Binder design against cytidine deaminase

The target is cytidine deaminase from a Candidatus Saccharibacteria bacterium.

Target sequence: MTQDNVFIAPLKKLAKASKAQLGGVACFVLKNGAIISSGLNHNPTGKPMEMLVDGKLVSRPEVVHAEVAAIQAATANGVDLADATLLLTMSPCIKCAQQIVKTDIARVHYLYEWWDKAGLDTLRAANVKVKKVRQEK

Starting binder, a 77-residue miniprotein: DEEEIEEIIQYLKYILRKIKRALKKLKNNKEIKDEAEYLIEKLEKIIERPNRYSISMLEKAYSEAKFMLEDLKEELE

In silico complex, binder last:
């Protein structure tokens, strides 16, 4: 049994709390079998997460991604990220992967793979271990 | 980019058909059934008027559809 298994259902429930119209994402930072930080994609200004630009719905630029929110919360509390695991509902995009590789996080585990695989490729190139996980029955 | 949008919409239509087929096989679990039906309504609106969404929003729609199909398949196992 993987150490992730007990956290998958709580992670999925957290992701449902996202106010995103599309693509709610949640993240746990796991270390020594415990959740040491969590994050949910959100707009820190309190505005909606999307806006109309030329009649098209787009994400607002100030929206914080789940992995960034979880990392920022951990670092704000002085938490050491060395050998930590990120558990994500969705694999990171390239921009989030670039921020993860600047930390000492050792592993990224995810439930669902994002459309663009560049984030996973970035993590692999930086020797961050990646793994797709699923709830064990 | 119109060609990129068309490609994503073709993928969305394909996954939506698979979701509907999987949903018909589902015997129990009202929660996932309600979630799937809500997502189907949302995806159909997106497919009807794709020019109302950025490419990144269409990619998010595809990802949600794919995640739902994975969840439905796991429920049917």
């Amino acid at each position: 049994m993987t150490q992730d298994n007990v956290f998958i259902a709580p992670l999925k429930k957290l992701a449902k709390a996202s106010k995103a119209q599309l693509g709610g994402v949640a993240c746990f930072v796991l270390k020594n079998g415990a959740i040491i930080s969590s994050g949910l994609n959100h707009n820190p200004t309190g505005k909606p997460m999307e806006m109309l630009v030329d009649g098209k719905l787009v994400s607002r630029p100030e929206v914080v991604h789940a992995e960034v929110a979880a990392i920022q919360a951990a670092t704000a509390n002085g938490v050491d990220l060395a050998d930590a695991t990120l558990l994500l509902t969705m694999s990171p995009c390239i921009k989030c992967a670039q921020q993860i590789v600047k930390t000492d996080i050792a592993r990224v585990h995810y439930l669902y793979e994002w459309w663009d695989k560049a984030g996973l490729d970035t993590l692999r190139a930086a020797n961050v271990k990646v793994k797709k996980v699923r709830q064990e029955k | 980019d119109e060609e990129e949008i068309e490609e994503i919409i073709q993928y969305l239509k394909y996954i939506l058909r698979k979701i509907k087929r999987a949903l018909k096989k589902l015997k129990n679990n009202k929660e996932i059934k309600d979630e799937a039906e809500y997502l189907i309504e949302k995806l159909e609106k997106i497919i009807e008027r794709p020019n109302r969404y950025s490419i990144s929003m269409l990619e998010k729609a595809y990802s949600e559809a794919k995640f739902m199909l994975e969840d439905l398949k796991e429920e049917l196992e």

All structures and outcomes described here were computed, and none was measured experimentally.

Trial 1. The binder's Tyr11, which rested on target Trp115, was changed to Met, and Glu64 to Trp. Glu64 had touched target Leu22 and Gly23 and hydrogen-bonded to the Gly23 backbone. The pair was predicted to destabilize the complex. Both new side chains kept their packing partners, but the hydrogen bond disappeared and binder Lys42 and Ile46 left Leu22, perhaps displaced by the bulky indole.

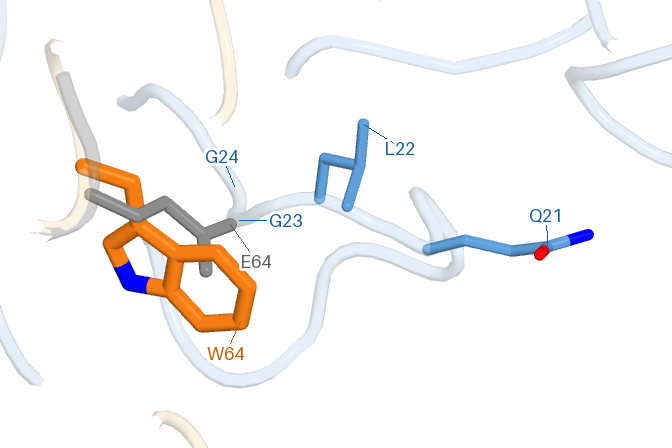
Glu64 to Trp beside target Gln21 to Gly24, with the old side chain gray, the new one orange and the target blue. These views use one predicted model apiece and draw its polar contacts as dashes; a bond that most other predictions lack is treated as absent in the text.

Trial 2. Tyr53, a loop residue against target Leu57, went to Phe, and Glu64, at target Gly23, to Asp. Expected affinity fell sharply, and no reliable binding arrangement emerged. Asp may be too short to reach the Gly23 backbone, though the two mutations could not be separated.

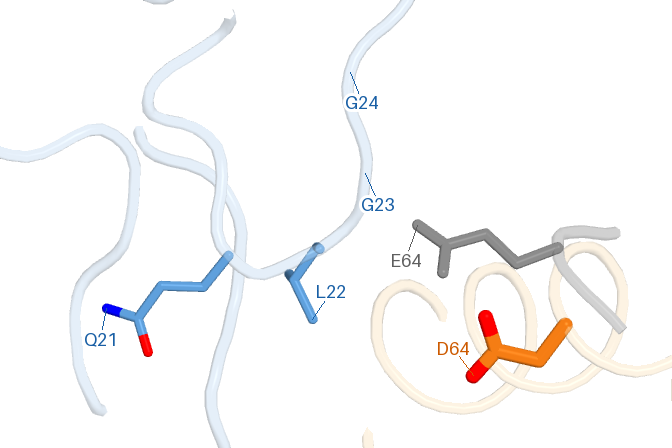
Glu64 to Asp near target Leu22 and Gly23.

Trial 3. Two mutations were made in the third helix, Glu59 to His and Glu74 to Ile. Glu59 had lain against target Trp114 and Trp115, hydrogen-bonding to the latter, while Glu74 had a backbone hydrogen bond with target Lys137. The changes were predicted to stabilize the complex, and both were carried forward. His59 touched Trp115, and Ile74 lay along target Gln135, Glu136 and Lys137. This added nonpolar packing may have outweighed the lost hydrogen bonds and the departure of binder Ile8 and Tyr11 from Trp115.

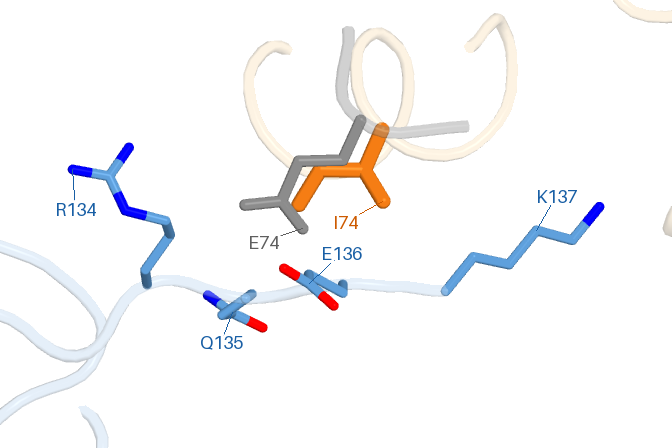
Glu74 to Ile alongside target Arg134 to Lys137.

Trial 4. Ile55, which had no lasting target contact, was changed to Leu, and Lys60, which lay against target Leu22 and Trp114, to Pro. A large loss of affinity was predicted, with no dependable placement of the binder. Proline lacks a backbone amide hydrogen and probably distorted the third helix.

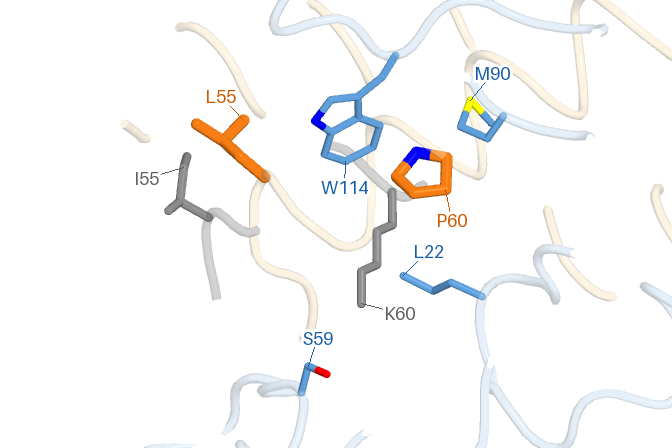
Lys60 to Pro and Ile55 to Leu, with target Leu22, Ser59, Met90 and Trp114.

Trial 5. Ser54 went to Glu and Ser56 to Asp. Ser54 had touched target Val58 and bonded to the target Leu57 backbone through both its own backbone and its side chain; Ser56 had no regular partner. Predicted affinity was essentially unchanged, and neither mutation was kept. Glu54 retained the backbone pairing and the Val58 contact, suggesting the serine hydroxyl was dispensable, while Asp56 only grazed target Trp114.

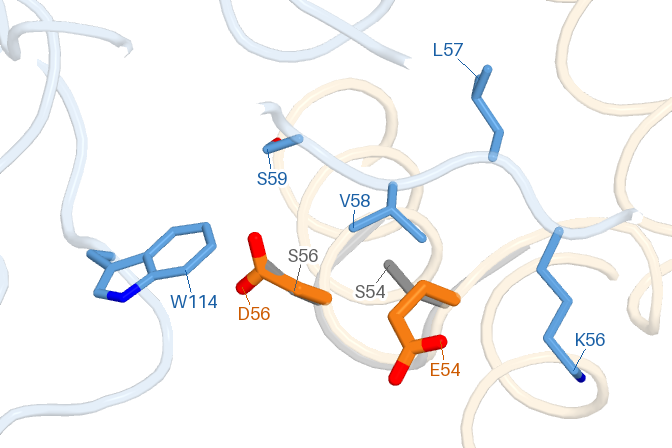
Ser54 to Glu and Ser56 to Asp, with target Leu57, Val58 and Trp114.

Trial 6. Phe67, which sat on target Met90 and Tyr112, was changed to Gly, and Asp71 to Ala. Asp71 had a salt bridge with target Lys12 and a hydrogen bond to Tyr112. The complex was predicted to be strongly destabilized, and its geometry became uncertain. Likely causes were the removal of both nonpolar and polar contacts, and glycine's tendency to loosen helices.

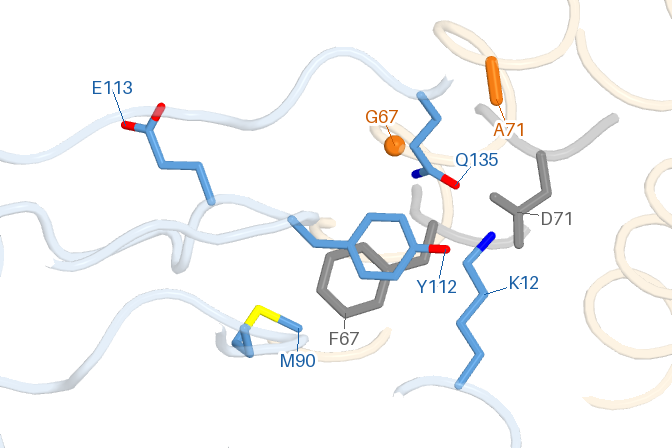
Phe67 to Gly and Asp71 to Ala, with target Lys12, Met90 and Tyr112.

Trial 7. Ser56, still without a regular partner, went to Asp, and Phe67, on target Met90 and Tyr112, to Ile. This combination was expected to enhance affinity and became the best design so far. Ile67 kept both contacts, so an aromatic ring appeared unnecessary, and Asp56 brushed target Ser59 and Trp114. The smaller hydrophobe may fit better, but neither mutation was tested alone.

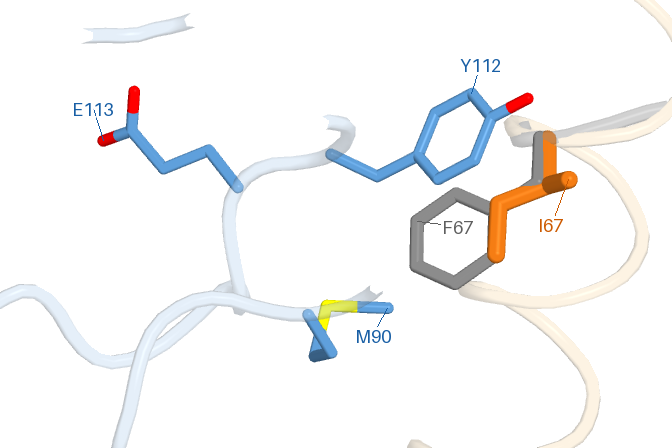
Phe67 to Ile against target Met90 and Tyr112.

Trial 8. Tyr53, on target Leu57, was changed to Phe, and Lys60 to Pro. Besides touching target Leu22 and Trp114, Lys60 by then hydrogen-bonded to target Ser59. The prediction was a much less stable complex. The binder shifted, putting Pro60 against target Gly23, Gly24 and Val25. Although Phe53 touched both Leu57 and Leu22, the backbone bonds from binder Asn51 and Ser54 were lost, as was the salt bridge from Glu31 to target Lys16. Helix distortion was again a plausible cause.

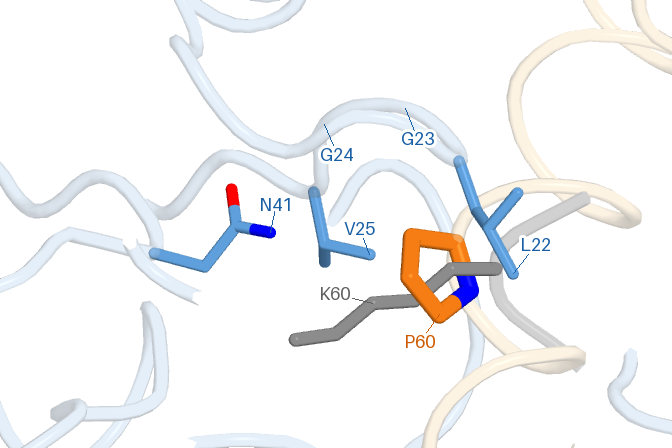
Lys60 to Pro near target Leu22 to Val25, with the old binder laid onto the new pose.

Trial 9. Ile55 to Leu and Lys60 to Pro were applied to the updated design, where Ile55 had no stable target contact and Lys60 met target Leu22, Ser59 and Trp114. Affinity was expected to drop steeply. Leu55 found no partner, and the binder moved, leaving Pro60 on target Gly23 and taking Ser63 off target Trp114 and Ile67 off target Met90. Proline, common to trials 4, 8 and 9, was the likeliest cause.

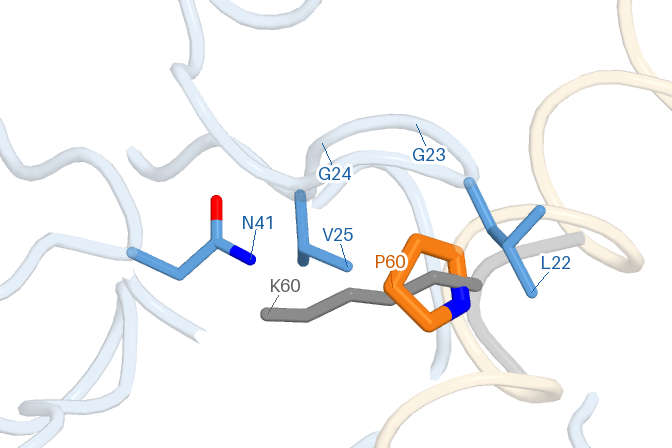
Lys60 to Pro near target Gly23, with the old binder superimposed on the new pose.

Trial 10. Ile46, on target Leu22, went to Trp, and Met57 to Ile. Met57 had spanned target Leu22, Glu50, Leu57 and Val58. Together they were predicted to reduce affinity. Trp46 still touched Leu22, but Ile57 reached only Leu57 and Val58, and binder Ala61 also left Leu22. Packing around that leucine may have suffered from either mutation.

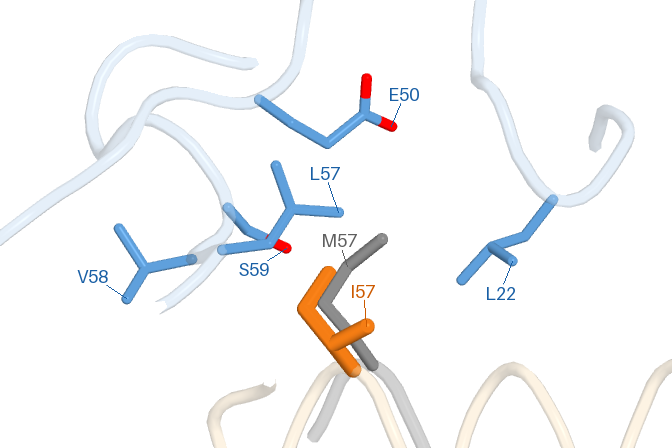
Met57 to Ile among target Leu22, Glu50, Leu57 and Val58.

Trial 11. Ile46 was changed to Asn and Glu75 to Asp; they had provided a contact with target Leu22 and a salt bridge with target Lys137, respectively. Severe destabilization was predicted, and the binder could not be placed with confidence. A polar amide probably suits leucine poorly, and the shorter acid may have fallen short of the lysine.

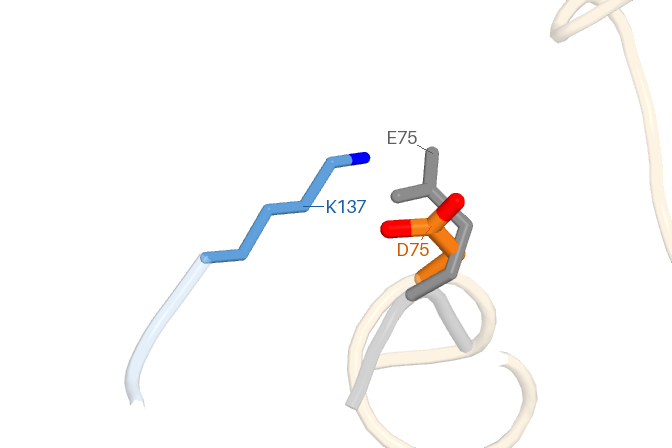
Glu75 to Asp near target Lys137, with the variant laid onto the earlier design's pose.

Trial 12. Two binder residues touching target Leu22 were changed, Ile46 to Leu and Ala61 to Phe. The variant was expected to have reduced affinity. Phe61 touched Leu22, but Leu46, Lys42 and Lys60 no longer did, and Lys60 also left target Trp114. The large ring may have crowded out its neighbors.

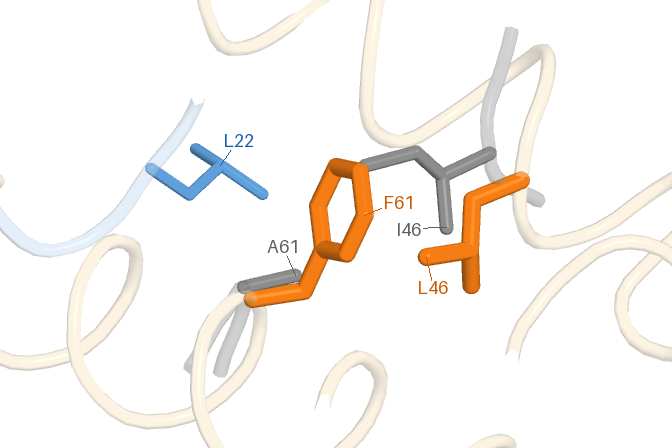
Ala61 to Phe and Ile46 to Leu around target Leu22.

Trial 13. Ile46, on target Leu22, went to Lys, and Glu70 to Trp. Glu70 had rested on target Tyr112 and formed a salt bridge with target Lys132. Predicted stability fell far below that of the best design so far, with no trustworthy binding mode. A charge beside Leu22, excess bulk beside Tyr112, or both could have been responsible.

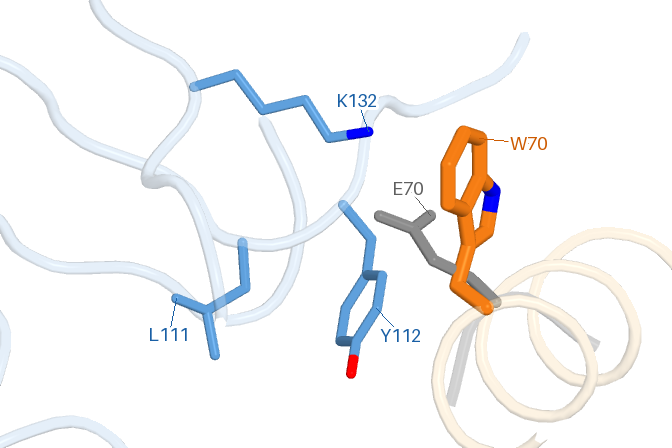
Glu70 to Trp near target Tyr112 and Lys132, with the variant overlaid on the earlier design's pose.

Trial 14. Met57, spanning target Leu22, Glu50, Leu57 and Val58, was changed to Ile, and His59, by then touching target Trp114 and Trp115, to Trp. No appreciable change in affinity was expected, and the pair was not adopted. Ile57 again reached only Leu57 and Val58, and Trp59 only Trp115. New contacts from binder Asp56, Tyr62 and Asp71 may have compensated. This cast suspicion on Trp46 in trial 10, without isolating it.

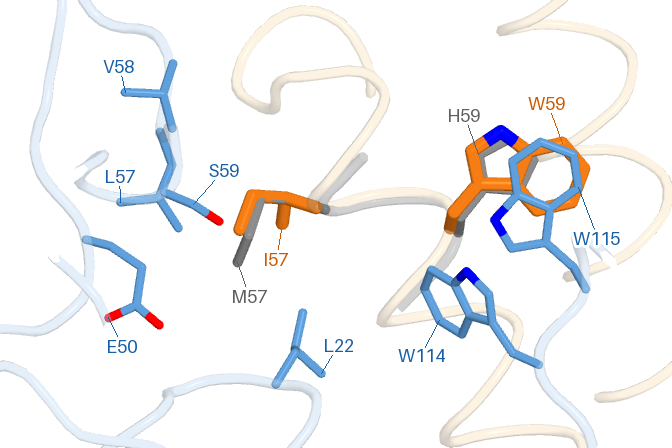
Met57 to Ile and His59 to Trp, with target Leu22, Leu57, Val58, Trp114 and Trp115.

Trial 15. Ser54, paired with target Leu57, and Glu64, touching target Leu22 and bonded to the Gly23 backbone, both went to Tyr. The mutations were predicted to destabilize the complex. Tyr54 kept the backbone pairing and added target Val53 and Lys56, while Tyr64 reached target Met90 and bonded to the Gly23 and Gly24 backbones. Those gains did not explain the outcome. As with Trp64, however, binder Lys42 and Ile46 left Leu22, suggesting that bulk here disturbed the second helix's packing.

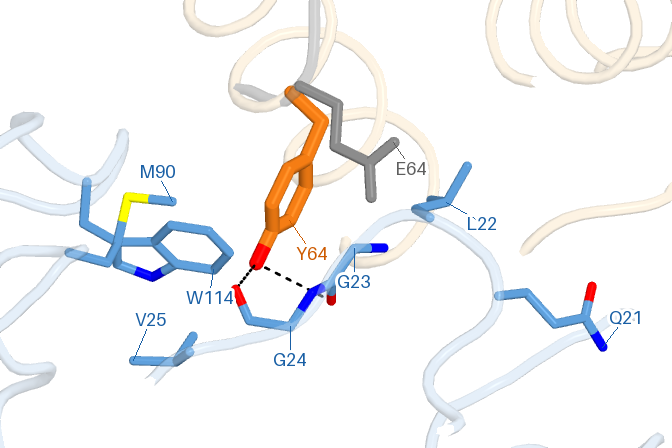
Glu64 to Tyr, with target Leu22, Gly23, Gly24 and Met90.

Trial 16. Ile46, on target Leu22, was changed to Trp, and Asp71, bonded to target Lys12 and Tyr112, to Tyr. Greatly reduced affinity was expected, and no convincing complex was found. Tyrosine cannot form the salt bridge, which may explain the larger loss than with Trp46 in trial 10.

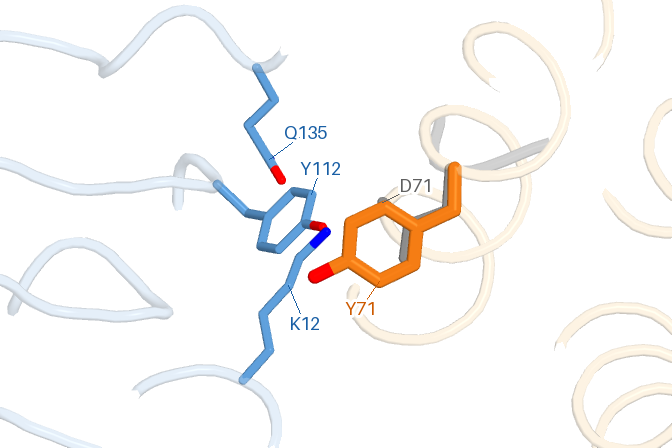
Asp71 to Tyr near target Lys12 and Tyr112, with the variant placed on the earlier design's pose.

Trial 17. Arg52, whose backbone paired with target Leu57, went to Lys, and Glu70, at target Tyr112 and Lys132, to Gln. Predicted stability stayed about level, and neither was retained. Lys52 preserved the pairing. Gln70 stayed on Tyr112 without the salt bridge, which therefore seemed expendable, and binder Ile67 lost touch with target Met90.

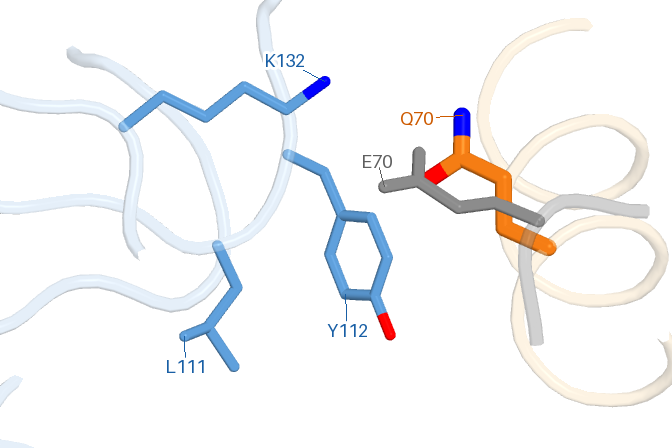
Glu70 to Gln beside target Leu111, Tyr112 and Lys132.

The best design overall came from trial 7 and carried Ser56 to Asp, Glu59 to His, Phe67 to Ile and Glu74 to Ile. It was predicted to form a far more stable complex than the starting binder, with a confidently modelled interface.

Final binder: DEEEIEEIIQYLKYILRKIKRALKKLKNNKEIKDEAEYLIEKLEKIIERPNRYSIDMLHKAYSEAKIMLEDLKIELE

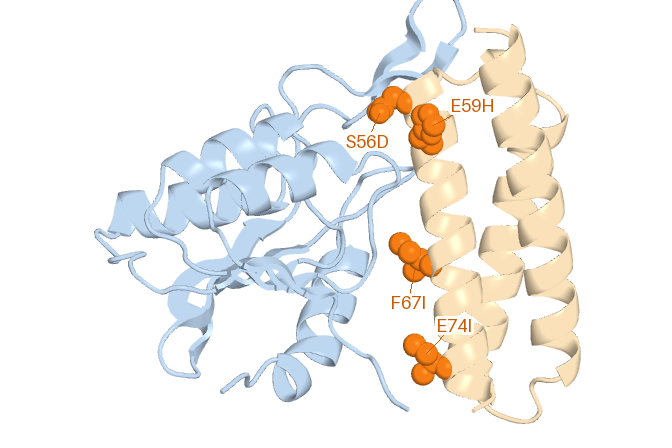
The final complex, with the target pale blue, the binder pale orange and side chains differing from the start as orange spheres.

The predictions favored close packing around target Leu22 by binder Lys42, Ile46, Met57, Lys60, Ala61 and Glu64, along with backbone pairing from binder positions 52 and 54 to target Leu57. Along the third helix, they favored His59 against target Trp114 and Trp115, a moderate-sized hydrophobe at 67 against target Met90 and Tyr112, and another at 74 along the target's C-terminus. Acidic residues at 31, 35, 71 and 75 met target Lys16, Lys12 and Lys137. Positions 52, 54 and 70 tolerated Lys, Glu and Gln, respectively.

The predictions weighed most consistently against proline at 60. They also disfavored variants that replaced Ile46 or Asp71, put glycine at 67, shortened Glu64 or Glu75, or placed large aromatics at 61, 64 or 70. Because every mutation came with a partner, these preferences for individual positions remained inferences.